The target is the flagellar assembly factor FliW from Paenibacillaceae, or possibly one domain of it: MGESTISNQIIKSDLYGDIIVEDHQVFHFAQGIVGFSHLKQFALLPDEDTELFVLQSFSEDISLLLVPAALSENNISFHIDESTVEQLGVKHEDELAIFYLLRFIDNSPYINLRAPILVVSTTQKGCQYVVSDDSLSLREPLVLKGERDVSLET

The starting design is a 66-residue minibinder: MLKYLEDLEEGMRRVSALFDPPILSPEERAEIRERMLEIARAHEEDQGGATERQERVLEDGVDDEQ

Folding the sequences together gives this model.
Amino acid sequence: MGESTISNQIIKSDLYGDIIVEDHQVFHFAQGIVGFSHLKQFALLPDEDTELFVLQSFSEDISLLLVPAALSENNISFHIDESTVEQLGVKHEDELAIFYLLRFIDNSPYINLRAPILVVSTTQKGCQYVVSDDSLSLREPLVLKGERDVSLET
Amino acid sequence: MLKYLEDLEEGMRRVSALFDPPILSPEERAEIRERMLEIARAHEEDQGGATERQERVLEDGVDDEQ
Repeated sequence: MGESTISNQIIKSDLYGDIIVEDHQVFHFAQGIVGFSHLKQFALLPDEDTELFVLQSFSEDISLLLVPAALSENNISFHIDESTVEQLGVKHEDELAIFYLLRFIDNSPYINLRAPILVVSTTQKGCQYVVSDDSLSLREPLVLKGERDVSLET
Repeated sequence: MLKYLEDLEEGMRRVSALFDPPILSPEERAEIRERMLEIARAHEEDQGGATERQERVLEDGVDDEQ
């Protein structure tokens, strides 16, 4: 058989239907994610219309909605411990991407600054990193890059 | 070793900045925000429990609930 399947996998999602996943979209989360430590493999899928991403589990119908940190006006700086660097296999800073979880509460979007998702495209590894700064919000109102520049502060 | 980690932290901060979105007009941002809200609302209706569970674990500090 000459047919190849190395580049496509299919995930069934109640919300999104059948999702065709390409190899470069698959990430291994050795520690799982908060609340789901047993989920080790996820697809990171861009939403074409909105600049959002979906982090979709392969083994259960669990997905998280993500906002790239670059799109958010509110960003964090944090220290990544040595074990996490080793787990991710980070060698070059341009390999790391940072995402915040997006939640919809009372008709408004909020992001979680306490526990961002980190992925490394070259090693295809990811983690959810709980930042040690307890003052960071679990539910920060989403402000898109550029929105704050119009002096909307009160 | 500590110096290495500090340098890596700085590099990761710069990587976050590398994902610069295109400069959008106020109208384009409003359109994107509206579509984001529609998608986020549908996701919350179906998958909101997963995110809520994560927030509870982060607030309570225990993830032994099965």

The binder's long second helix lies across a site of mixed chemistry. It passes the target's hydrophobic L52 and F104, meets L15 and the polar stretch from D61 to S63, and ends among V34, F36 and L138, with the target's R103 and R139 alongside. The binder's first helix and the loop after it touch the target's A70, L71 and I80.

Every structure and binding outcome here is a computational prediction, and none comes from an experiment. Each design makes one or two substitutions in the incumbent, the best design so far, and only those that improve predicted binding are carried forward.

What does E44D do? The binder's E44, in the second helix, forms a salt bridge with the target's R103 and rests against F104. Predicted binding is essentially unchanged. Aspartate keeps the charge but is a carbon shorter, and it holds neither contact as the binder shifts, which suggests that this salt bridge is dispensable.

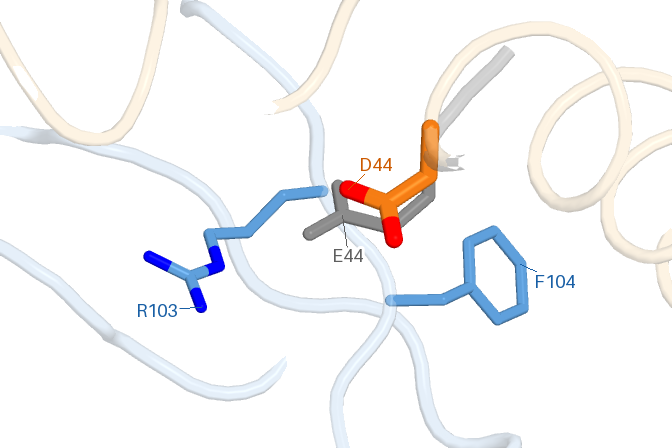
E44D beside the target's R103 and F104, with the old side chain in gray, the new one in orange and target residues in blue. These views use one predicted model apiece and draw its polar contacts as dashes; the discussion ignores those that don't recur across predictions.

Does M1Q matter, at the very start of the chain? The binder's M1 has no stable contact with FliW. Predicted affinity stays about level. Glutamine finds no partner either, so the swap from a hydrophobic to a polar side chain probably has little to act on.

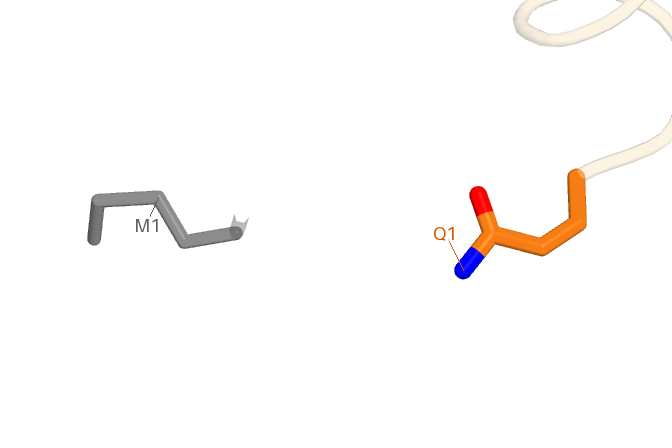
M1Q, with the old binder overlaid on the new pose and no target residue near enough to draw.

What about R13L, in the first helix? The binder's R13 makes no lasting contact with the target. The design shows no clear predicted gain or loss. In a shifted pose, leucine sits against the target's I80, V85 and V90, and its backbone hydrogen-bonds to that of I80. These contacts look favorable and do not explain the flat result.

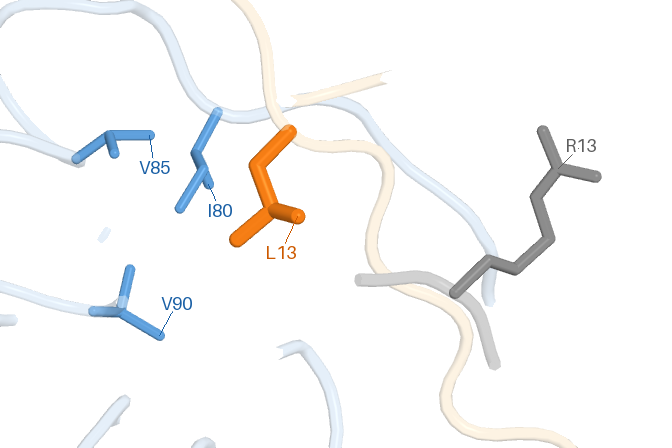
R13L with the target's I80, V85 and V90, the old binder overlaid on the new pose.

How does the binder respond when L5V and L37A trim two leucines? Its L5, in a loop, has no steady partner, while L37 in the second helix lies against the target's F104 and P109. Predicted binding holds about where it was. V5 remains unengaged, and A37 keeps F104 but loses P109, so the full leucine may not be needed there.

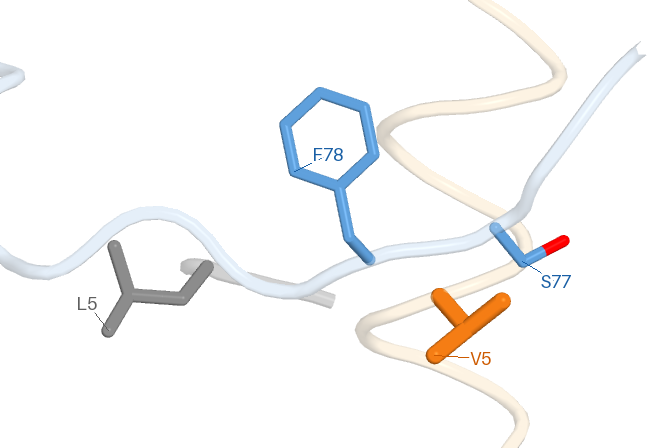
L5V near the target's S77 and F78, the old binder overlaid on the new pose.

What happens when E55W trades a charge for a large aromatic ring? The binder's E55, late in the second helix, forms salt bridges with the target's R103 and R139. Predicted affinity is much the same. Tryptophan spreads over the target's L101, R103, N112, L138 and R139 and hydrogen-bonds to the L138 backbone. The added packing plausibly offsets the lost charge pairing.

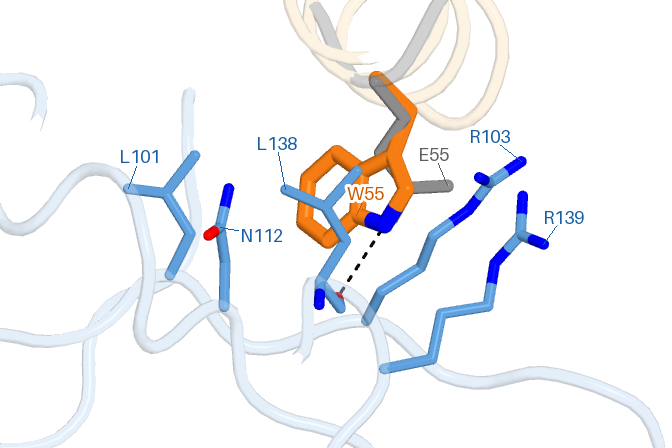
E55W among the target's L101, R103, N112, L138 and R139.

And reversing a charge with D46R? Midway along the second helix, the binder's D46 touches the target's L15 and sits near D61, another acid. Predicted binding is improved, and this design becomes the incumbent. Arginine keeps the L15 contact and hydrogen-bonds to the backbone of the target's D14. A likely reason is that a positive side chain relieves repulsion in this acidic neighborhood, though the pose also moves, bringing the binder's I39 onto the target's L52.

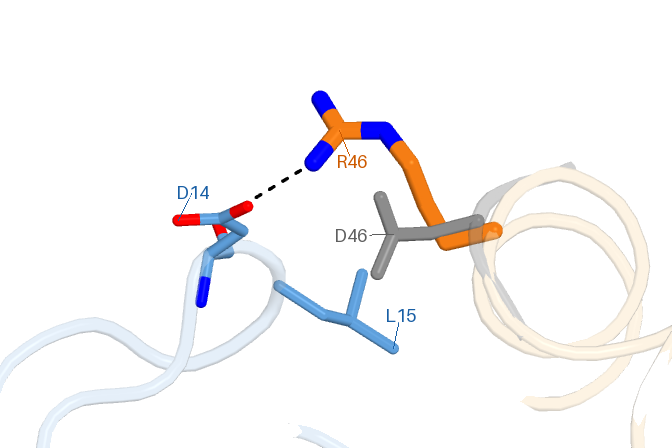
D46R beside the target's D14 and L15.

Does L5F make a difference? The binder's L5 still sits in its loop without a regular target contact. Predicted binding is about the same as the incumbent's. Phenylalanine, like valine before it, settles on nothing, so side-chain size at this position seems unimportant in these poses.

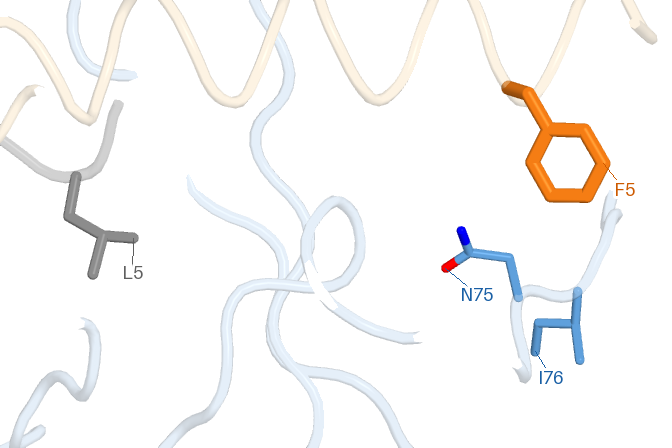
L5F near the target's N75 and I76, the old binder overlaid on the new pose.

How does Q54Y fare? The binder's Q54, in the second helix, hydrogen-bonds to the target's Q128 and the V34 backbone while touching V34 and L64. Predicted affinity is lower, so glutamine stays. Tyrosine reaches the target's L101 and hydrogen-bonds to N112, Q128 and the A115 backbone, but the V34 backbone bond disappears. The binder also shifts, and its A40 leaves the target's L102. Glutamine's compact amide may simply fit this spot better than a rigid ring.

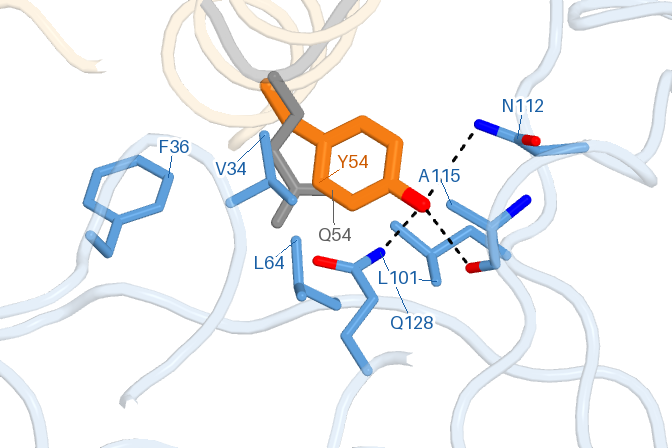
Q54Y with target residues including V34, L64, N112, A115 and Q128.

What follows when M36G removes a side chain altogether? The binder's M36 lies against the target's T50, L52 and L144. There is little change in predicted binding. Glycine only grazes T50 and L52, and it generally destabilizes helices, so the contacts do not account for this tolerance.

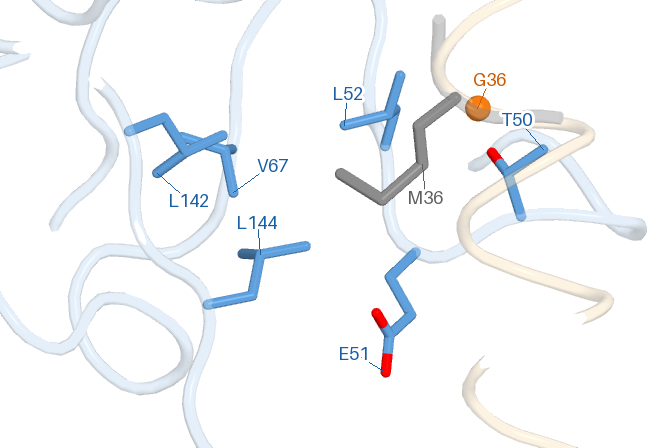
M36G with target residues including T50, L52 and L144.

What do M12R and E59A do together? The binder's M12, in the first helix, just brushes the target's S121, and E59, at the far end of the second, touches L138. The pair leaves predicted affinity roughly unchanged. R12 hydrogen-bonds to the backbone of the target's D94, while A59 loses touch with the target. Both effects could be small, or they could cancel.

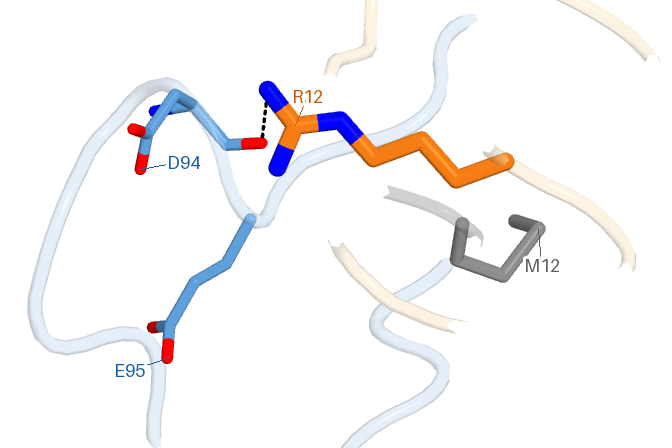
M12R near the target's D94 and E95, the old binder overlaid on the new pose.

And M12L combined with Q47S? The binder's M12 has only its glancing contact with S121, and Q47, in the second helix, touches the target's I62 and hydrogen-bonds to the backbone at D61 and S63. The predicted loss is large, and the incumbent stands. No reliable pose emerges, so there are no new contacts to read. Serine may be too short to reach the target's backbone, and position 12 has already tolerated arginine, but this design cannot separate the two substitutions.

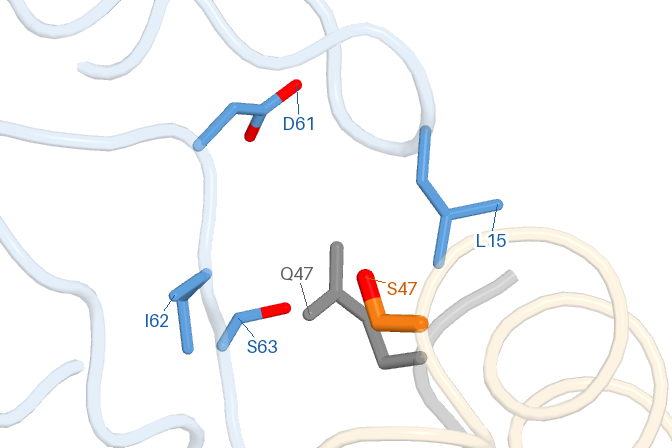
Q47S with the target's L15, D61, I62 and S63.

What comes of adding a positive charge with S16K? The binder's S16, in the first helix, is only just in contact with the target's D94. Predicted binding is effectively unchanged. Lysine also merely skims D94 and forms no salt bridge, perhaps because a flexible surface charge is equally well served by water.

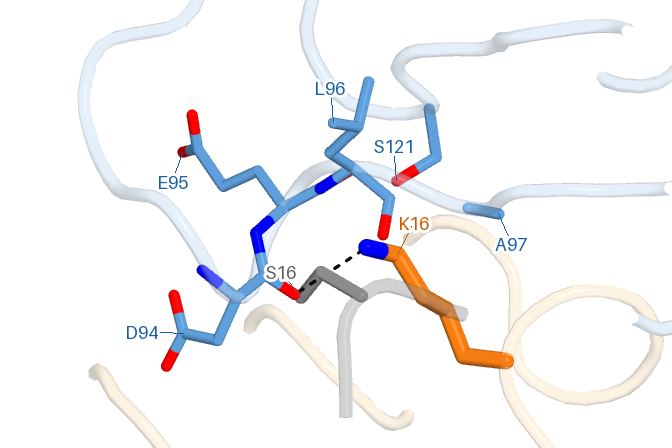
S16K near the target's D94, E95 and S121, the old binder overlaid on the new pose.

How does Q47Y compare with the incumbent? The binder's Q47 is the glutamine that rests on the target's I62 and bonds to the D61 and S63 backbone. Predicted affinity is higher, and Y47 joins R46 in the incumbent. Tyrosine hydrogen-bonds to the target's S13 and D61 and nestles against L15, D61, I62 and S63. Its ring probably fills more of this site while its hydroxyl preserves polar bonding. A need for reach would also fit the serine design.

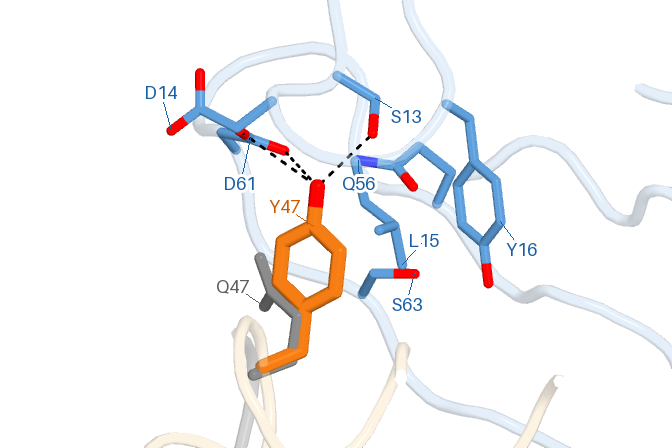
Q47Y with target residues including S13, L15, D61 and S63.

What is the effect of A17R? The binder's A17, in the first helix, has no consistent contact with FliW. Predicted binding hardly moves, and alanine is retained. Despite its length, arginine finds no steady partner in this pose, which is the likely explanation.

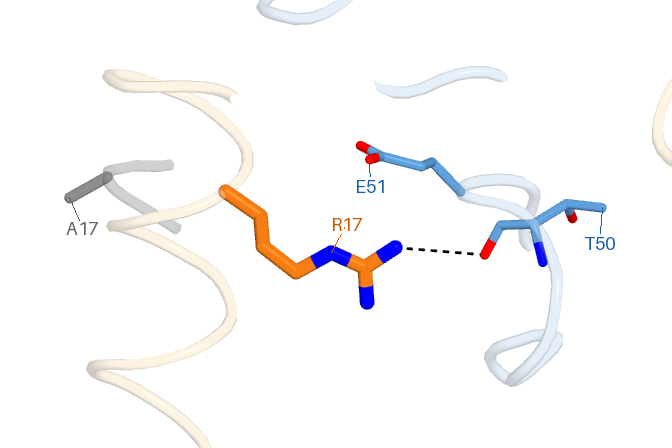
A17R with the target's T50 and E51, the old binder overlaid on the new pose.

What if M12D puts an acid in the first helix? In this incumbent, the binder's M12 only grazes the target's A97. The result is neither a predicted gain nor a loss. Aspartate makes a similarly faint contact with the target's N75. Position 12 keeps changing neighbors between models, which suggests that this helix is loosely placed.

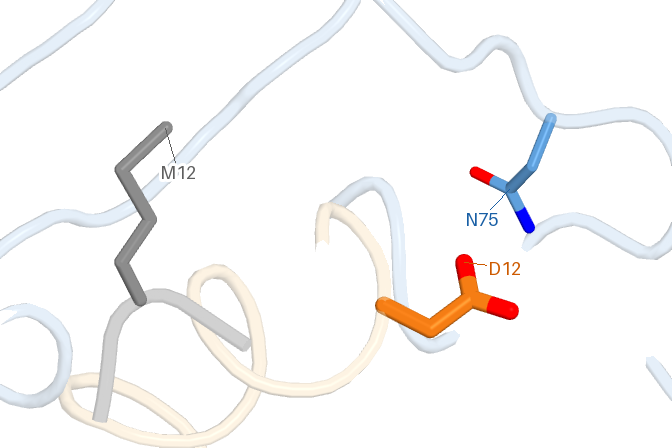
M12D near the target's N75, the old binder overlaid on the new pose.

Does P21V matter, in the loop between the helices? The binder's P21 has no stable target contact in the incumbent. The substitution brings a predicted gain and is carried forward. Valine sits against the target's P46 and F53, and in the shifted pose the binder's V15 meets F53 and P68 while its M12 meets L71. Removing proline's backbone constraint may let the loop and first helix settle onto this hydrophobic surface.

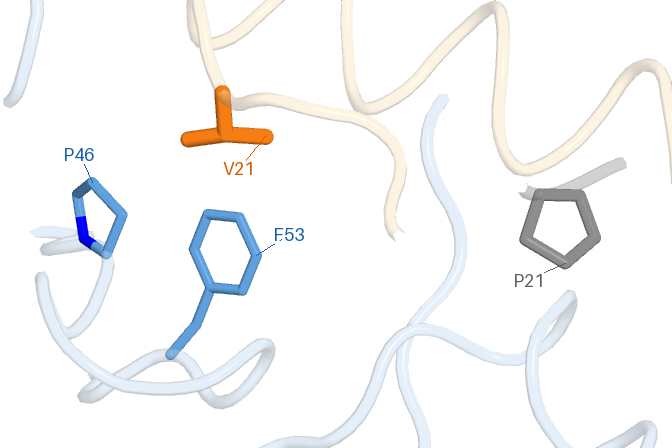
P21V with the target's P46 and F53, the old binder overlaid on the new pose.

Where do R41K and Y47Q lead? The binder's R41 lies against the target's F104 and hydrogen-bonds to N107, while its Y47 bonds to S13 and D61 and covers L15, I62 and S63. Predicted binding is reduced, and neither substitution is kept. K41 retains F104 but loses N107. Q47 returns to its earlier backbone bonds, and the binder's R46 loses a salt bridge to the target's D61. The earlier comparison at position 47 points to the missing tyrosine, though the lysine may contribute.

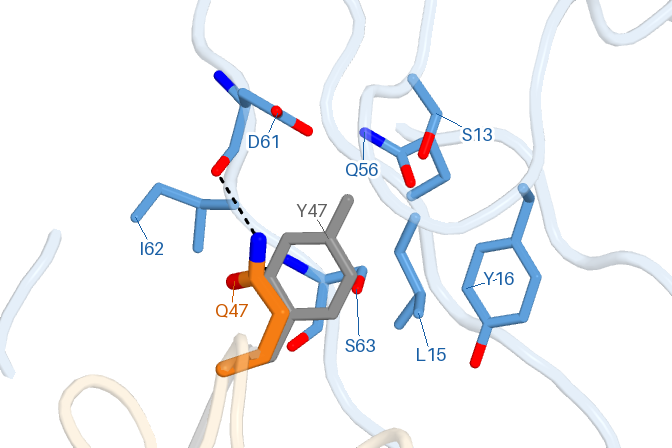
Y47Q with target residues including S13, L15, D61, I62 and S63.

What about K3I together with A17R? The binder's K3, in its N-terminal strand, touches the target's H79, and A17 has no steady partner. Predicted affinity is higher, and both substitutions enter the incumbent. I3 tucks against the target's F78, I80, L96 and I98. Its backbone pairs with F78 while that of the binder's M1 pairs with I80, as neighboring strands do in a sheet. R17 hydrogen-bonds to the backbone of the target's D94. Isoleucine suits both strands and hydrophobic patches, and A17R alone was neutral in an earlier incumbent, so K3I is the likelier cause, although R17 may help in this setting.

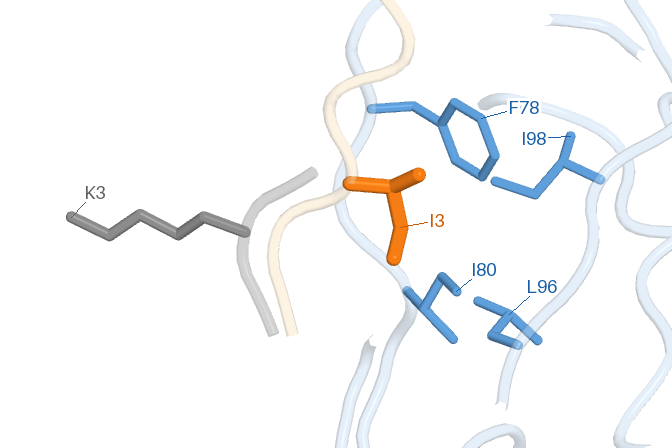
K3I with the target's F78, I80, L96 and I98, the old binder overlaid on the new pose.

The best design of the series carries K3I, A17R, P21V, D46R and Q47Y. Its interface is modelled with confidence, and its predicted binding is far better than the start's: MLIYLEDLEEGMRRVSRLFDVPILSPEERAEIRERMLEIARAHEERYGGATERQERVLEDGVDDEQ

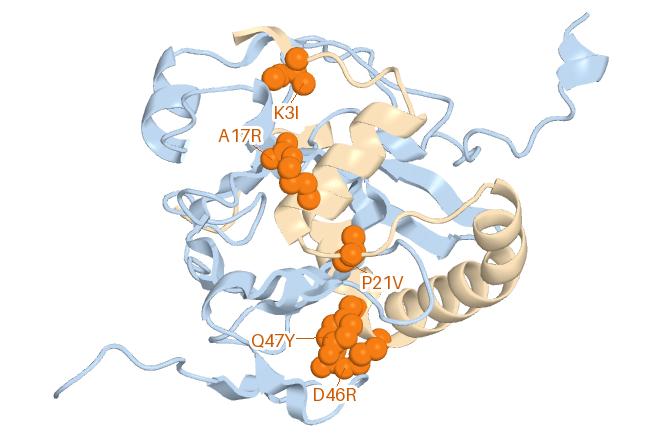
The final complex, with the target in pale blue, the binder in pale orange and the side chains that differ from the start as orange spheres.

The predictions favor a binder anchored by its long helix. Position 46 does better with a positive side chain facing the target's D14 and D61, and position 47 with a hydrogen-bonding aromatic that reaches S13, L15 and D61. At position 54 they prefer glutamine, bonded to the target's V34 backbone and Q128. Beyond that helix, they favor branched hydrophobic residues: valine at 21 against the target's P46 and F53, and isoleucine at 3, introduced alongside R17, in a strand paired with the target's F78 to I80.

The same predictions argue against an acid at binder position 46, tyrosine at 54 and probably a short side chain at 47. The substitutions tried at 5, 13, 16, 36, 37, 44 and 55 make little predicted difference, even where contacts come or go. What this target appears to reward is a side chain whose charge, reach and shape match the particular patch it faces.